# Designing a minibinder against a Shewanella DUF1285 domain-containing protein

The target is a DUF1285 domain-containing protein from Shewanella.

Target sequence: MSQTAQQALNSLTKQAALCTDEALFHIDEKGEWFYLKSALPQKFSRLFSTILYCIDNEHFLITPVEKLKVSVVKAPLCIVDYAYHFDYGQGEKRTDLEQNNAFTVRTSLDTDYDVQALSHFICGVDGITVGLDRGLIAALNRACYYRFINEFI

Starting binder: SEELFEEFERVARNFENMSEEEKLSALLIFLLEMVRAGVSPDEIWDRMSRIARRYSPEFVRRALGEDAGEQ

Folding the sequences together gives this model.
């Protein structure tokens, strides 16, 4: 175990955090990530999304050593596909507890999230959204929006 | 820069004594710092994955997916 490697990182990141009153990371309306004005590769964005949190309508990357602001234009996650799970398996219907996840949604970052029930989707004038892990909101892309409307609305 | 990669390798030498959450945290901390330092994404990916793979190939597979590059 490197006894001081983590502490050295903490010192560097604390100085960087002092310089980060402004959000240096940005997520656009399509769920694409930027550092300053440079697009990040999807694989970096996917990793960063695992530590992205929404707290009191603000977004942060949170590690054990720092908390960095992220600006978000519309929603931090963009849903590009979903699966609806209406098959309850072994011939008898199970309780809602055993079928907790009516949907699996896939984001533009190639990450999957479970959604417990159809009622968790919010249909508004600006599109369809759903709450996911860590307080994050995900928005259906155009194709998913029309598919969802046709299937469930 | 080179100092960030050297420090990451120092941490990665201890991966066998670290939990999966600790390894992922270390990876993300260094990834964030290298991005902020302006290291190119290709250099970051190539060098960090190579370093991490040296000390924990299983973690790299889980965290970064199957790597199409050098094994």
């Amino acid at each position: 175990m490197s006894q001081t490697a983590q502490q050295a990182l903490n010192s560097l990141t604390k100085q960087a955090a002092l310089c980060t009153d402004e959000a240096l990371f940005h997520i656009d309306e399509k769920g694409e990530w930027f550092y300053l004005k440079s697009a990040l590769p999807q694989k970096f964005s996917r990793l960063f999304s695992t530590i992205l949190y929404c707290i009191d309508n603000e977004h942060f990357l949170i590690t054990p050593v720092e908390k960095l602001k992220v600006s978000v234009v519309k929603a931090p996650l963009c849903i590009v596909d979903y699966a609806y799970h209406f098959d309850y398996g072994q011939g008898e219907k199970r309780t809602d507890l055993e079928q907790n996840n009516a949907f699996t949604v896939r984001t533009s970052l190639d990450t999957d999230y479970d959604v417990q029930a159809l009622s968790h989707f919010i249909c508004g004038v600006d599109g369809i959204t759903v709450g996911l892990d860590r307080g994050l909101i995900a928005a259906l892309n155009r194709a998913c929006y029309y598919r969802f409307i046709n299937e469930f609305i | 820069s080179e100092e960030l990669f050297e420090e990451f390798e120092r941490v990665a030498r201890n991966f066998e004594n670290m939990s999966e959450e600790e390894k992922l945290s270390a990876l993300l901390i260094f990834l964030l710092e290298m991005v902020r330092a302006g290291v190119s994404p290709d250099e970051i990916w190539d060098r960090m994955s190579r370093i991490a793979r040296r000390y924990s190939p299983e973690f790299v597979r889980r965290a970064l997916g199957e790597d199409a590059g050098e094994q």

Every structure and every effect on binding described here comes from computation, not from measurement.

## 1. p.Leu32Ile and p.Pro41Met

With p.Leu32Ile and p.Pro41Met, the design underperforms the starting binder in silico. Binder Leu32, in helix 2, rests against target Phe25, Phe48 and Leu68; isoleucine branches closer to the backbone and misses Phe25. Met41, in helix 3, adds target Leu40, but binder Leu31 loses target Leu47. Poorer packing along helix 2 may outweigh the gain.

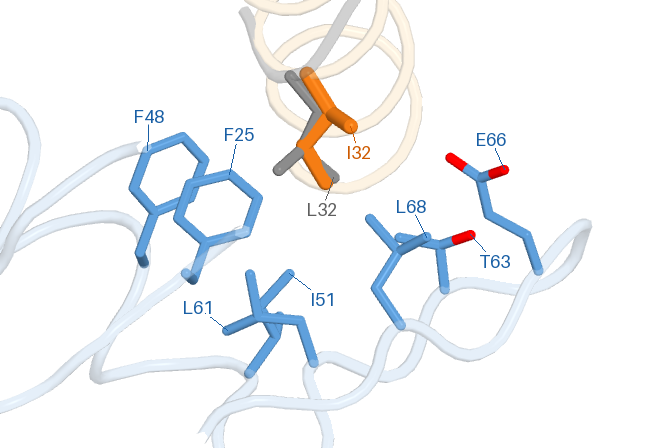
Binder p.Leu32Ile near target Phe25, Phe48 and Leu68, with the old side chain gray, the new one orange and target residues blue. Only one of the repeated predictions is pictured each time, with dashes for its possible hydrogen bonds; the discussion ignores those that don't recur across predictions.

## 2. p.Glu7Asp and p.Ile44Phe

Combining p.Glu7Asp with p.Ile44Phe greatly underperforms the parent sequence, still the starting binder, in silico. Position 7, in helix 1, has no stable contact either way. In helix 3, the new phenylalanine meets target Phe44 as isoleucine does, but the binder shifts and helix 2 loses contacts with target Leu47 and Thr63. The ring may be too bulky here.

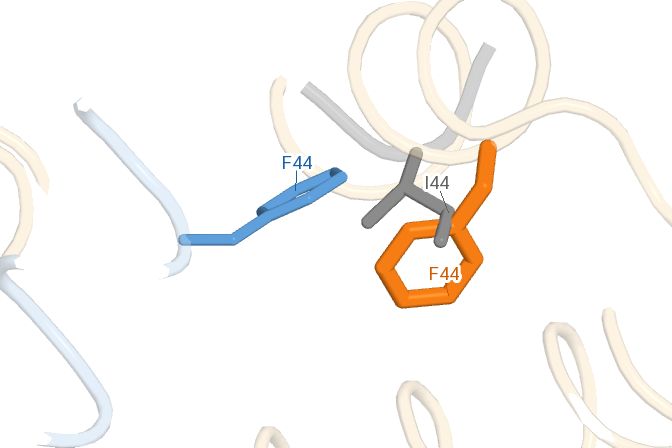
Binder p.Ile44Phe beside target Phe44.

## 3. p.Arg10Lys and p.Ser25Gly

The design carrying p.Arg10Lys and p.Ser25Gly underperforms in silico. Neither residue at position 10 engages the target steadily. Binder Ser25, in helix 2, lies against target Pro64, and glycine gives up that contact. Glycine also tends to destabilize helices, making it the likelier cause.

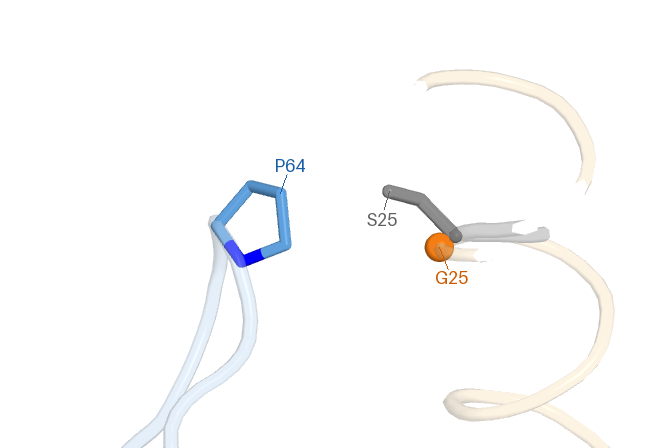
Binder p.Ser25Gly beside target Pro64.

## 4. p.Ile29Val and p.Phe30Tyr

Together, p.Ile29Val and p.Phe30Tyr outperform the parent sequence in silico. The smaller Val29 keeps isoleucine's contacts with target Thr63 and Val65, while both helix 2 positions let go of target Leu9, leaving Tyr30 without a lasting partner. Its hydroxyl may suit an exposed site, but the contacts do not explain the gain. Both changes are carried forward into the new parent sequence.

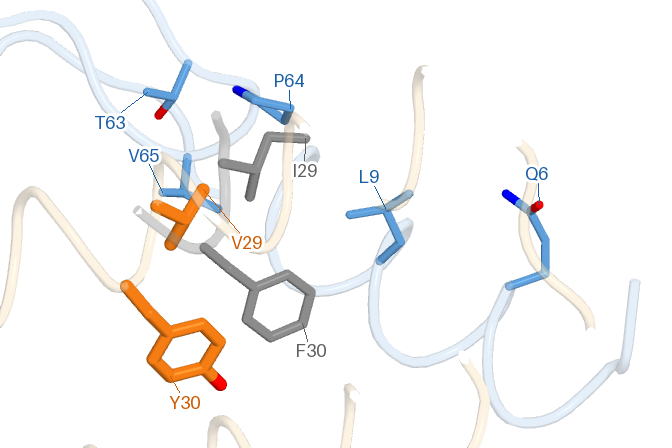
Binder p.Ile29Val and p.Phe30Tyr with target Leu9, Thr63 and Val65.

## 5. p.Glu22Arg and p.Ile44Met

Against the new parent sequence, p.Glu22Arg with p.Ile44Met underperforms by a wide margin in silico. Binder Glu22, in helix 2, only grazes target Gln6, and arginine finds no stable partner. Met44 merely brushes target Phe44, which binder Val35 also loses as the pose shifts. A salt bridge appears between binder Glu66 and target Lys43, but apparently cannot replace the hydrophobic packing.

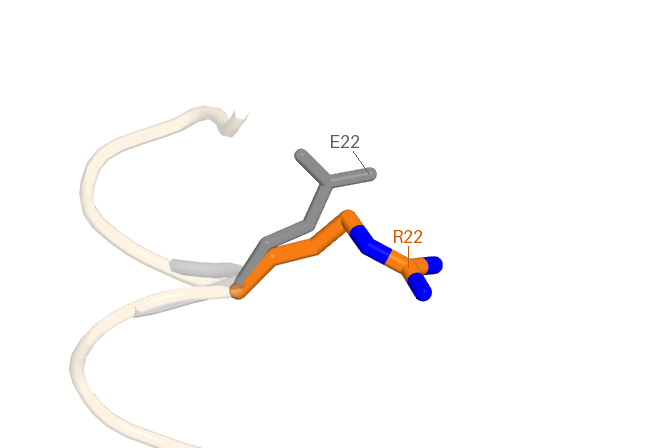
Binder p.Glu22Arg, with the old binder overlaid on the new pose and no target residue near enough to draw.

## 6. p.Asn17Gln and p.Ser25Gly

In silico, the pairing of p.Asn17Gln and p.Ser25Gly underperforms heavily. Binder loop position 17 makes no persistent contact before or after, and Gly25 again loses target Pro64. The repeat suggests that position 25 needs a side chain, though the larger drop could reflect the companion change or the different parent. Binder Val35 also parts from target Phe25.

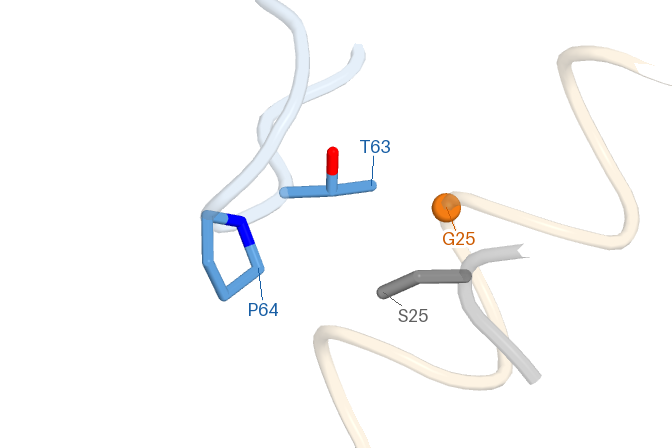
Binder p.Ser25Gly near target Thr63 and Pro64.

## 7. p.Glu22Asn and p.Leu32Ala

Introducing p.Glu22Asn and p.Leu32Ala makes the design underperform severely in silico. The binder cannot be placed reliably, so its new contacts are unknown. Glu22 has little contact to lose, whereas alanine removes most of the side chain that spans target Phe25, Phe48 and Leu68. Losing that hydrophobic anchor is the more plausible cause.

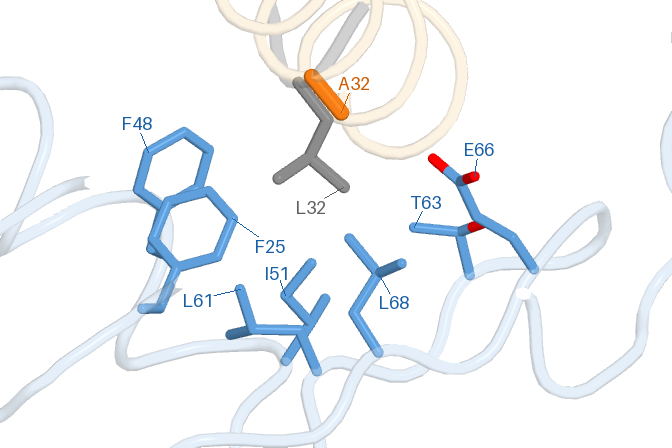
Binder p.Leu32Ala, overlaid on the earlier pose, among target Phe25, Phe48 and Leu68.

## 8. p.Leu24Phe and p.Val35Ser

This design, with p.Leu24Phe and p.Val35Ser, far underperforms the parent sequence in silico. No dependable binding arrangement emerges. In the parent's helix 2, Leu24 skims target Leu47, while Val35 nestles among target Phe25, Tyr35 and Phe44. A small polar serine probably suits those rings poorly, although added bulk at position 24 may also hurt.

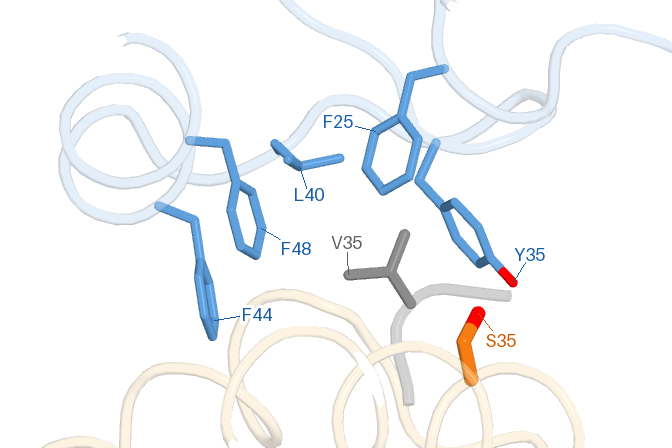
Binder p.Val35Ser among target Phe25, Tyr35 and Phe44.

## 9. p.Leu32Phe and p.Leu64Tyr

With p.Leu32Phe and p.Leu64Tyr, the binder underperforms sharply in silico. Phe32 leaves target Phe25 and Phe48 for Leu61, Thr63 and Glu66, retaining Leu68. In helix 4, Tyr64 trades target Leu47 for Lys43 and a backbone hydrogen bond to Arg46. The pose shifts, suggesting that one or both rings cannot fit where leucine does.

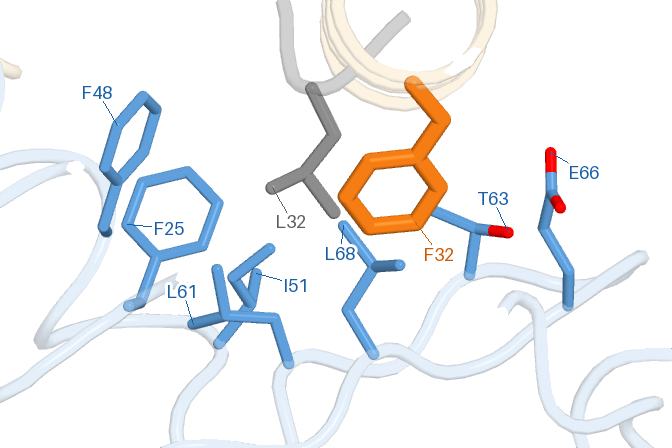
Binder p.Leu32Phe with target Phe25, Phe48, Leu61 and Leu68.

## 10. p.Glu33Lys and p.Pro41Leu

The combination of p.Glu33Lys and p.Pro41Leu underperforms in silico. Binder Glu33, in helix 2, sits near the equally negative target Glu66. Lysine should relieve that repulsion, yet it makes only glancing contact with target Val65 and Glu66. Leu41 keeps target Phe44 but exchanges target Pro41 for Tyr35. Binder Leu28, Leu31 and Val35 all lose some packing, which may outweigh any electrostatic benefit.

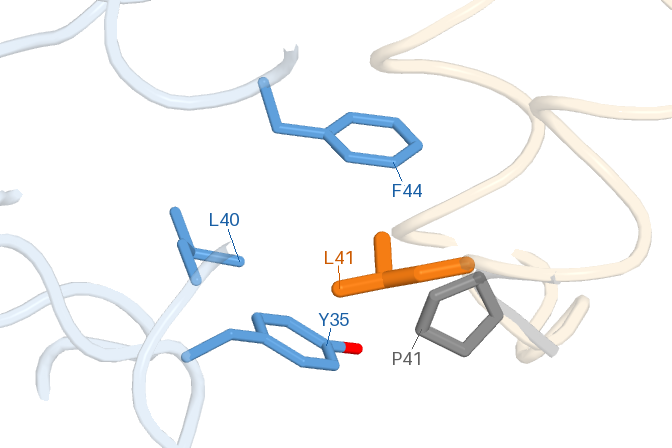
Binder p.Pro41Leu near target Tyr35, Leu40 and Phe44, with the old binder overlaid on the new pose.

## 11. p.Glu22Asn and p.Leu31Gln

When p.Glu22Asn accompanies p.Leu31Gln, the design greatly underperforms in silico. Its placement on the target becomes uncertain. Binder Leu31, in helix 2, normally meets target Phe44, Leu47 and Phe48, whose side chains offer an amide no good hydrogen-bond partner. That points to glutamine, though Asn22 is never tested alone.

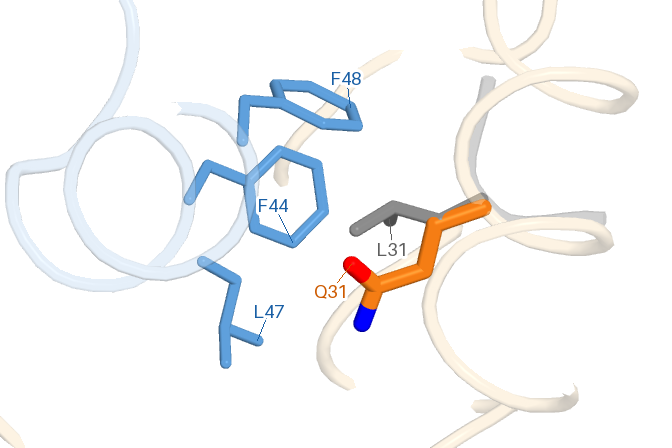
Binder p.Leu31Gln facing target Phe44, Leu47 and Phe48.

## 12. p.Leu24Ile and p.Ser25Leu

Adding p.Leu24Ile and p.Ser25Leu gives a design that underperforms by a large margin in silico. Ile24 sits more firmly on target Leu47, but Leu25 abandons target Pro64 and only grazes Leu9. The binder shifts, and its Leu31, Val35 and Arg36 lose contacts. Leucine may be too large for position 25.

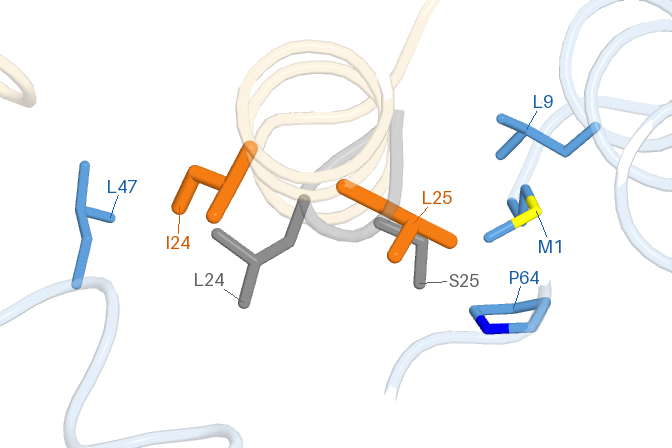
Binder p.Ser25Leu and p.Leu24Ile with target Leu9, Leu47 and Pro64.

## 13. p.Asn17Tyr and p.Leu31Trp

In silico, p.Asn17Tyr plus p.Leu31Trp far underperforms the parent sequence. Position 17 still has no steady partner. Trp31 keeps target Phe44 and Phe48 and reaches Phe25, Tyr35 and Leu40, but drops Leu47. As the pose moves, binder Val29 loses target Thr63 and Val65. The large indole seems to gain its contacts at the expense of the helix's overall fit.

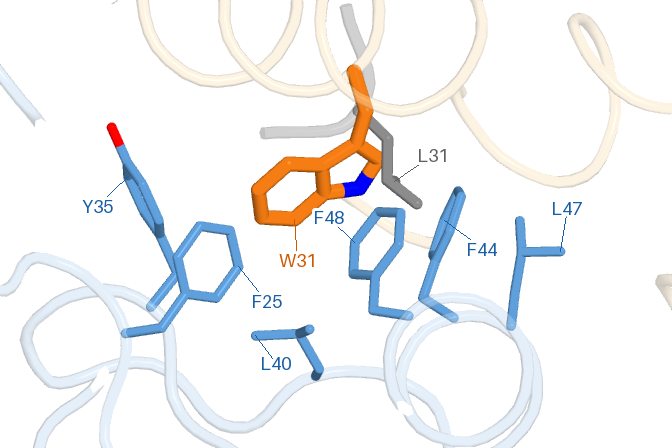
Binder p.Leu31Trp among target Phe25, Tyr35, Phe44 and Phe48.

## 14. p.Val35Pro and p.Ile44Ala

The design with p.Val35Pro and p.Ile44Ala underperforms severely in silico. Pro35 retains target Tyr35 but loses Phe25 and Phe44, and the short Ala44 also loses target Phe44. Proline can distort a helix as well, so either change could account for the shifted pose.

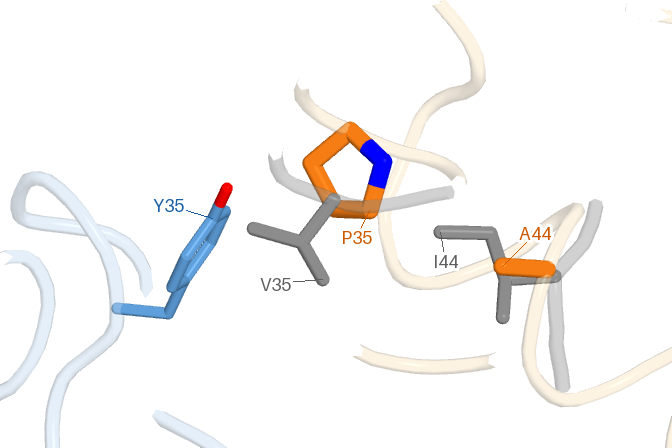
Binder p.Val35Pro and p.Ile44Ala with target Tyr35, the old binder overlaid on the new pose.

## 15. p.Asn14Val and p.Arg36Tyr

Carrying p.Asn14Val and p.Arg36Tyr, the binder underperforms heavily in silico. Position 14, in helix 1, has no lasting contact in either form. Arg36, in helix 2, lies along target Tyr35 and Leu68 and forms a salt bridge with Glu66. Tyr36 instead meets target Gln15, Leu18 and Cys19 in a different pose, suggesting that the charge pair helps orient the binder.

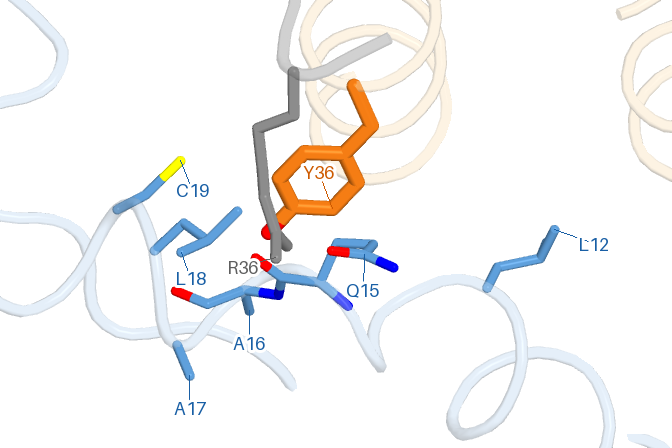
Binder p.Arg36Tyr near target Gln15, Leu18 and Cys19, with the old binder overlaid on the new pose.

## 16. p.Asn17Gln and p.Leu24Thr

Paired, p.Asn17Gln and p.Leu24Thr greatly underperform the parent sequence in silico. Gln17 gains no stable contact, and Thr24 loses only a light touch on target Leu47. The contacts do not explain so large a drop; threonine's weaker preference for helices is one possibility.

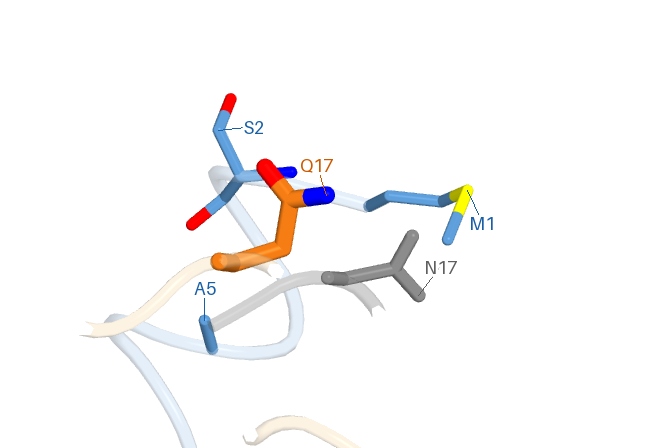
Binder p.Asn17Gln with target Met1, Ser2 and Ala5.

## 17. p.Asn17Asp and p.Leu32Met

With p.Asn17Asp and p.Leu32Met, the design underperforms sharply in silico. Position 17 remains without a steady partner. Met32 holds target Phe25 and Leu68 but loses Phe48. The binder shifts, separating its Leu28 from target Ile51 and its Val29 from target Thr63 and Val65. Position 32 appears to need leucine's shape as well as its hydrophobicity.

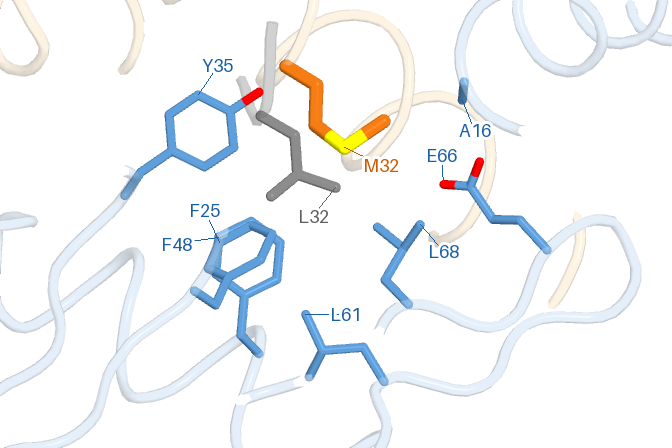
Binder p.Leu32Met among target Phe25, Phe48 and Leu68.

## 18. p.Ser25Asp and p.Pro41His

The design carrying p.Ser25Asp and p.Pro41His outperforms the parent sequence in silico. Asp25, short and polar like serine, preserves the contact with target Pro64. His41 keeps target Pro41 and Phe44 and adds Leu40, while binder Trp45 gains target Leu47. Broader packing by helix 3 may help, but Met41 also reaches Leu40 in design 1, which underperforms, and neither change is isolated here. Both are kept.

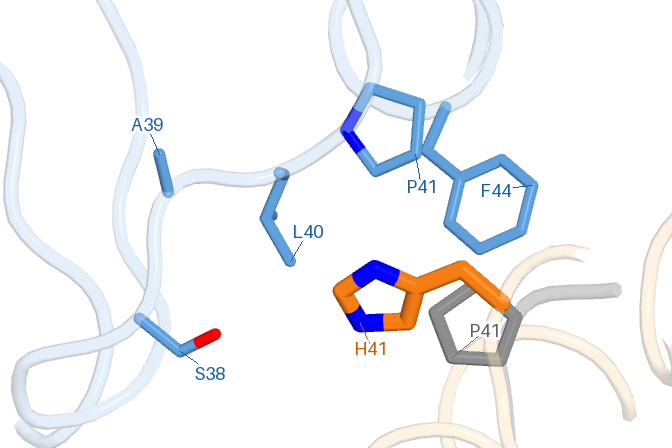
Binder p.Pro41His beside target Leu40, Pro41 and Phe44.

## The best design and what the predictions favor

Design 18 is the best overall, combining p.Ser25Asp, p.Ile29Val, p.Phe30Tyr and p.Pro41His. It far outperforms the starting binder in silico, and its interface is predicted with confidence.

Final binder: SEELFEEFERVARNFENMSEEEKLDALLVYLLEMVRAGVSHDEIWDRMSRIARRYSPEFVRRALGEDAGEQ

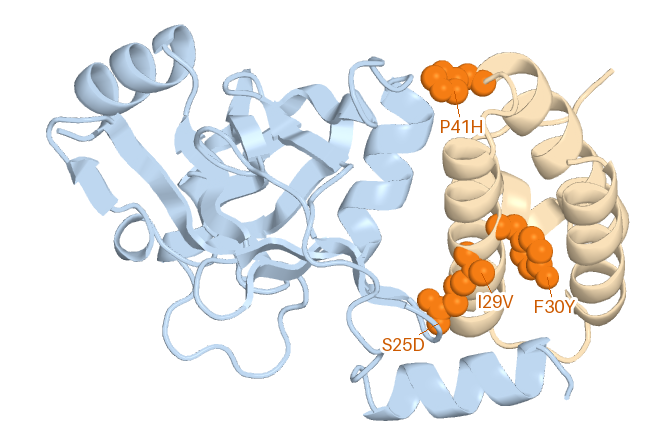
The final complex, with the target pale blue, the binder pale orange and side chains that differ from the start as orange spheres.

The predictions favor a helix that lays medium-sized aliphatic side chains across target Phe25, Phe44, Leu47 and Phe48. Binder Leu28, Leu31, Leu32 and Val35 form this core, flanked by Val29 against target Thr63 and Val65, and by Arg36, whose positive charge pairs with target Glu66. Binder Ile44 and Trp45 help cover target Phe44, and binder Leu27 and Leu64 meet target Leu47.

At the edges, the favored combination is a short polar residue at binder position 25, against target Pro64, and histidine at position 41, against the loop holding target Leu40.

Because the changes come in pairs, rules for single positions remain inferences. The predictions argue against polar residues at binder positions 31 and 35, proline at 35, aromatic rings at 31 and 36, glycine or leucine at 25, and reshaping Leu32 or Ile44. They favor keeping the core's fit intact over gaining contacts that displace it.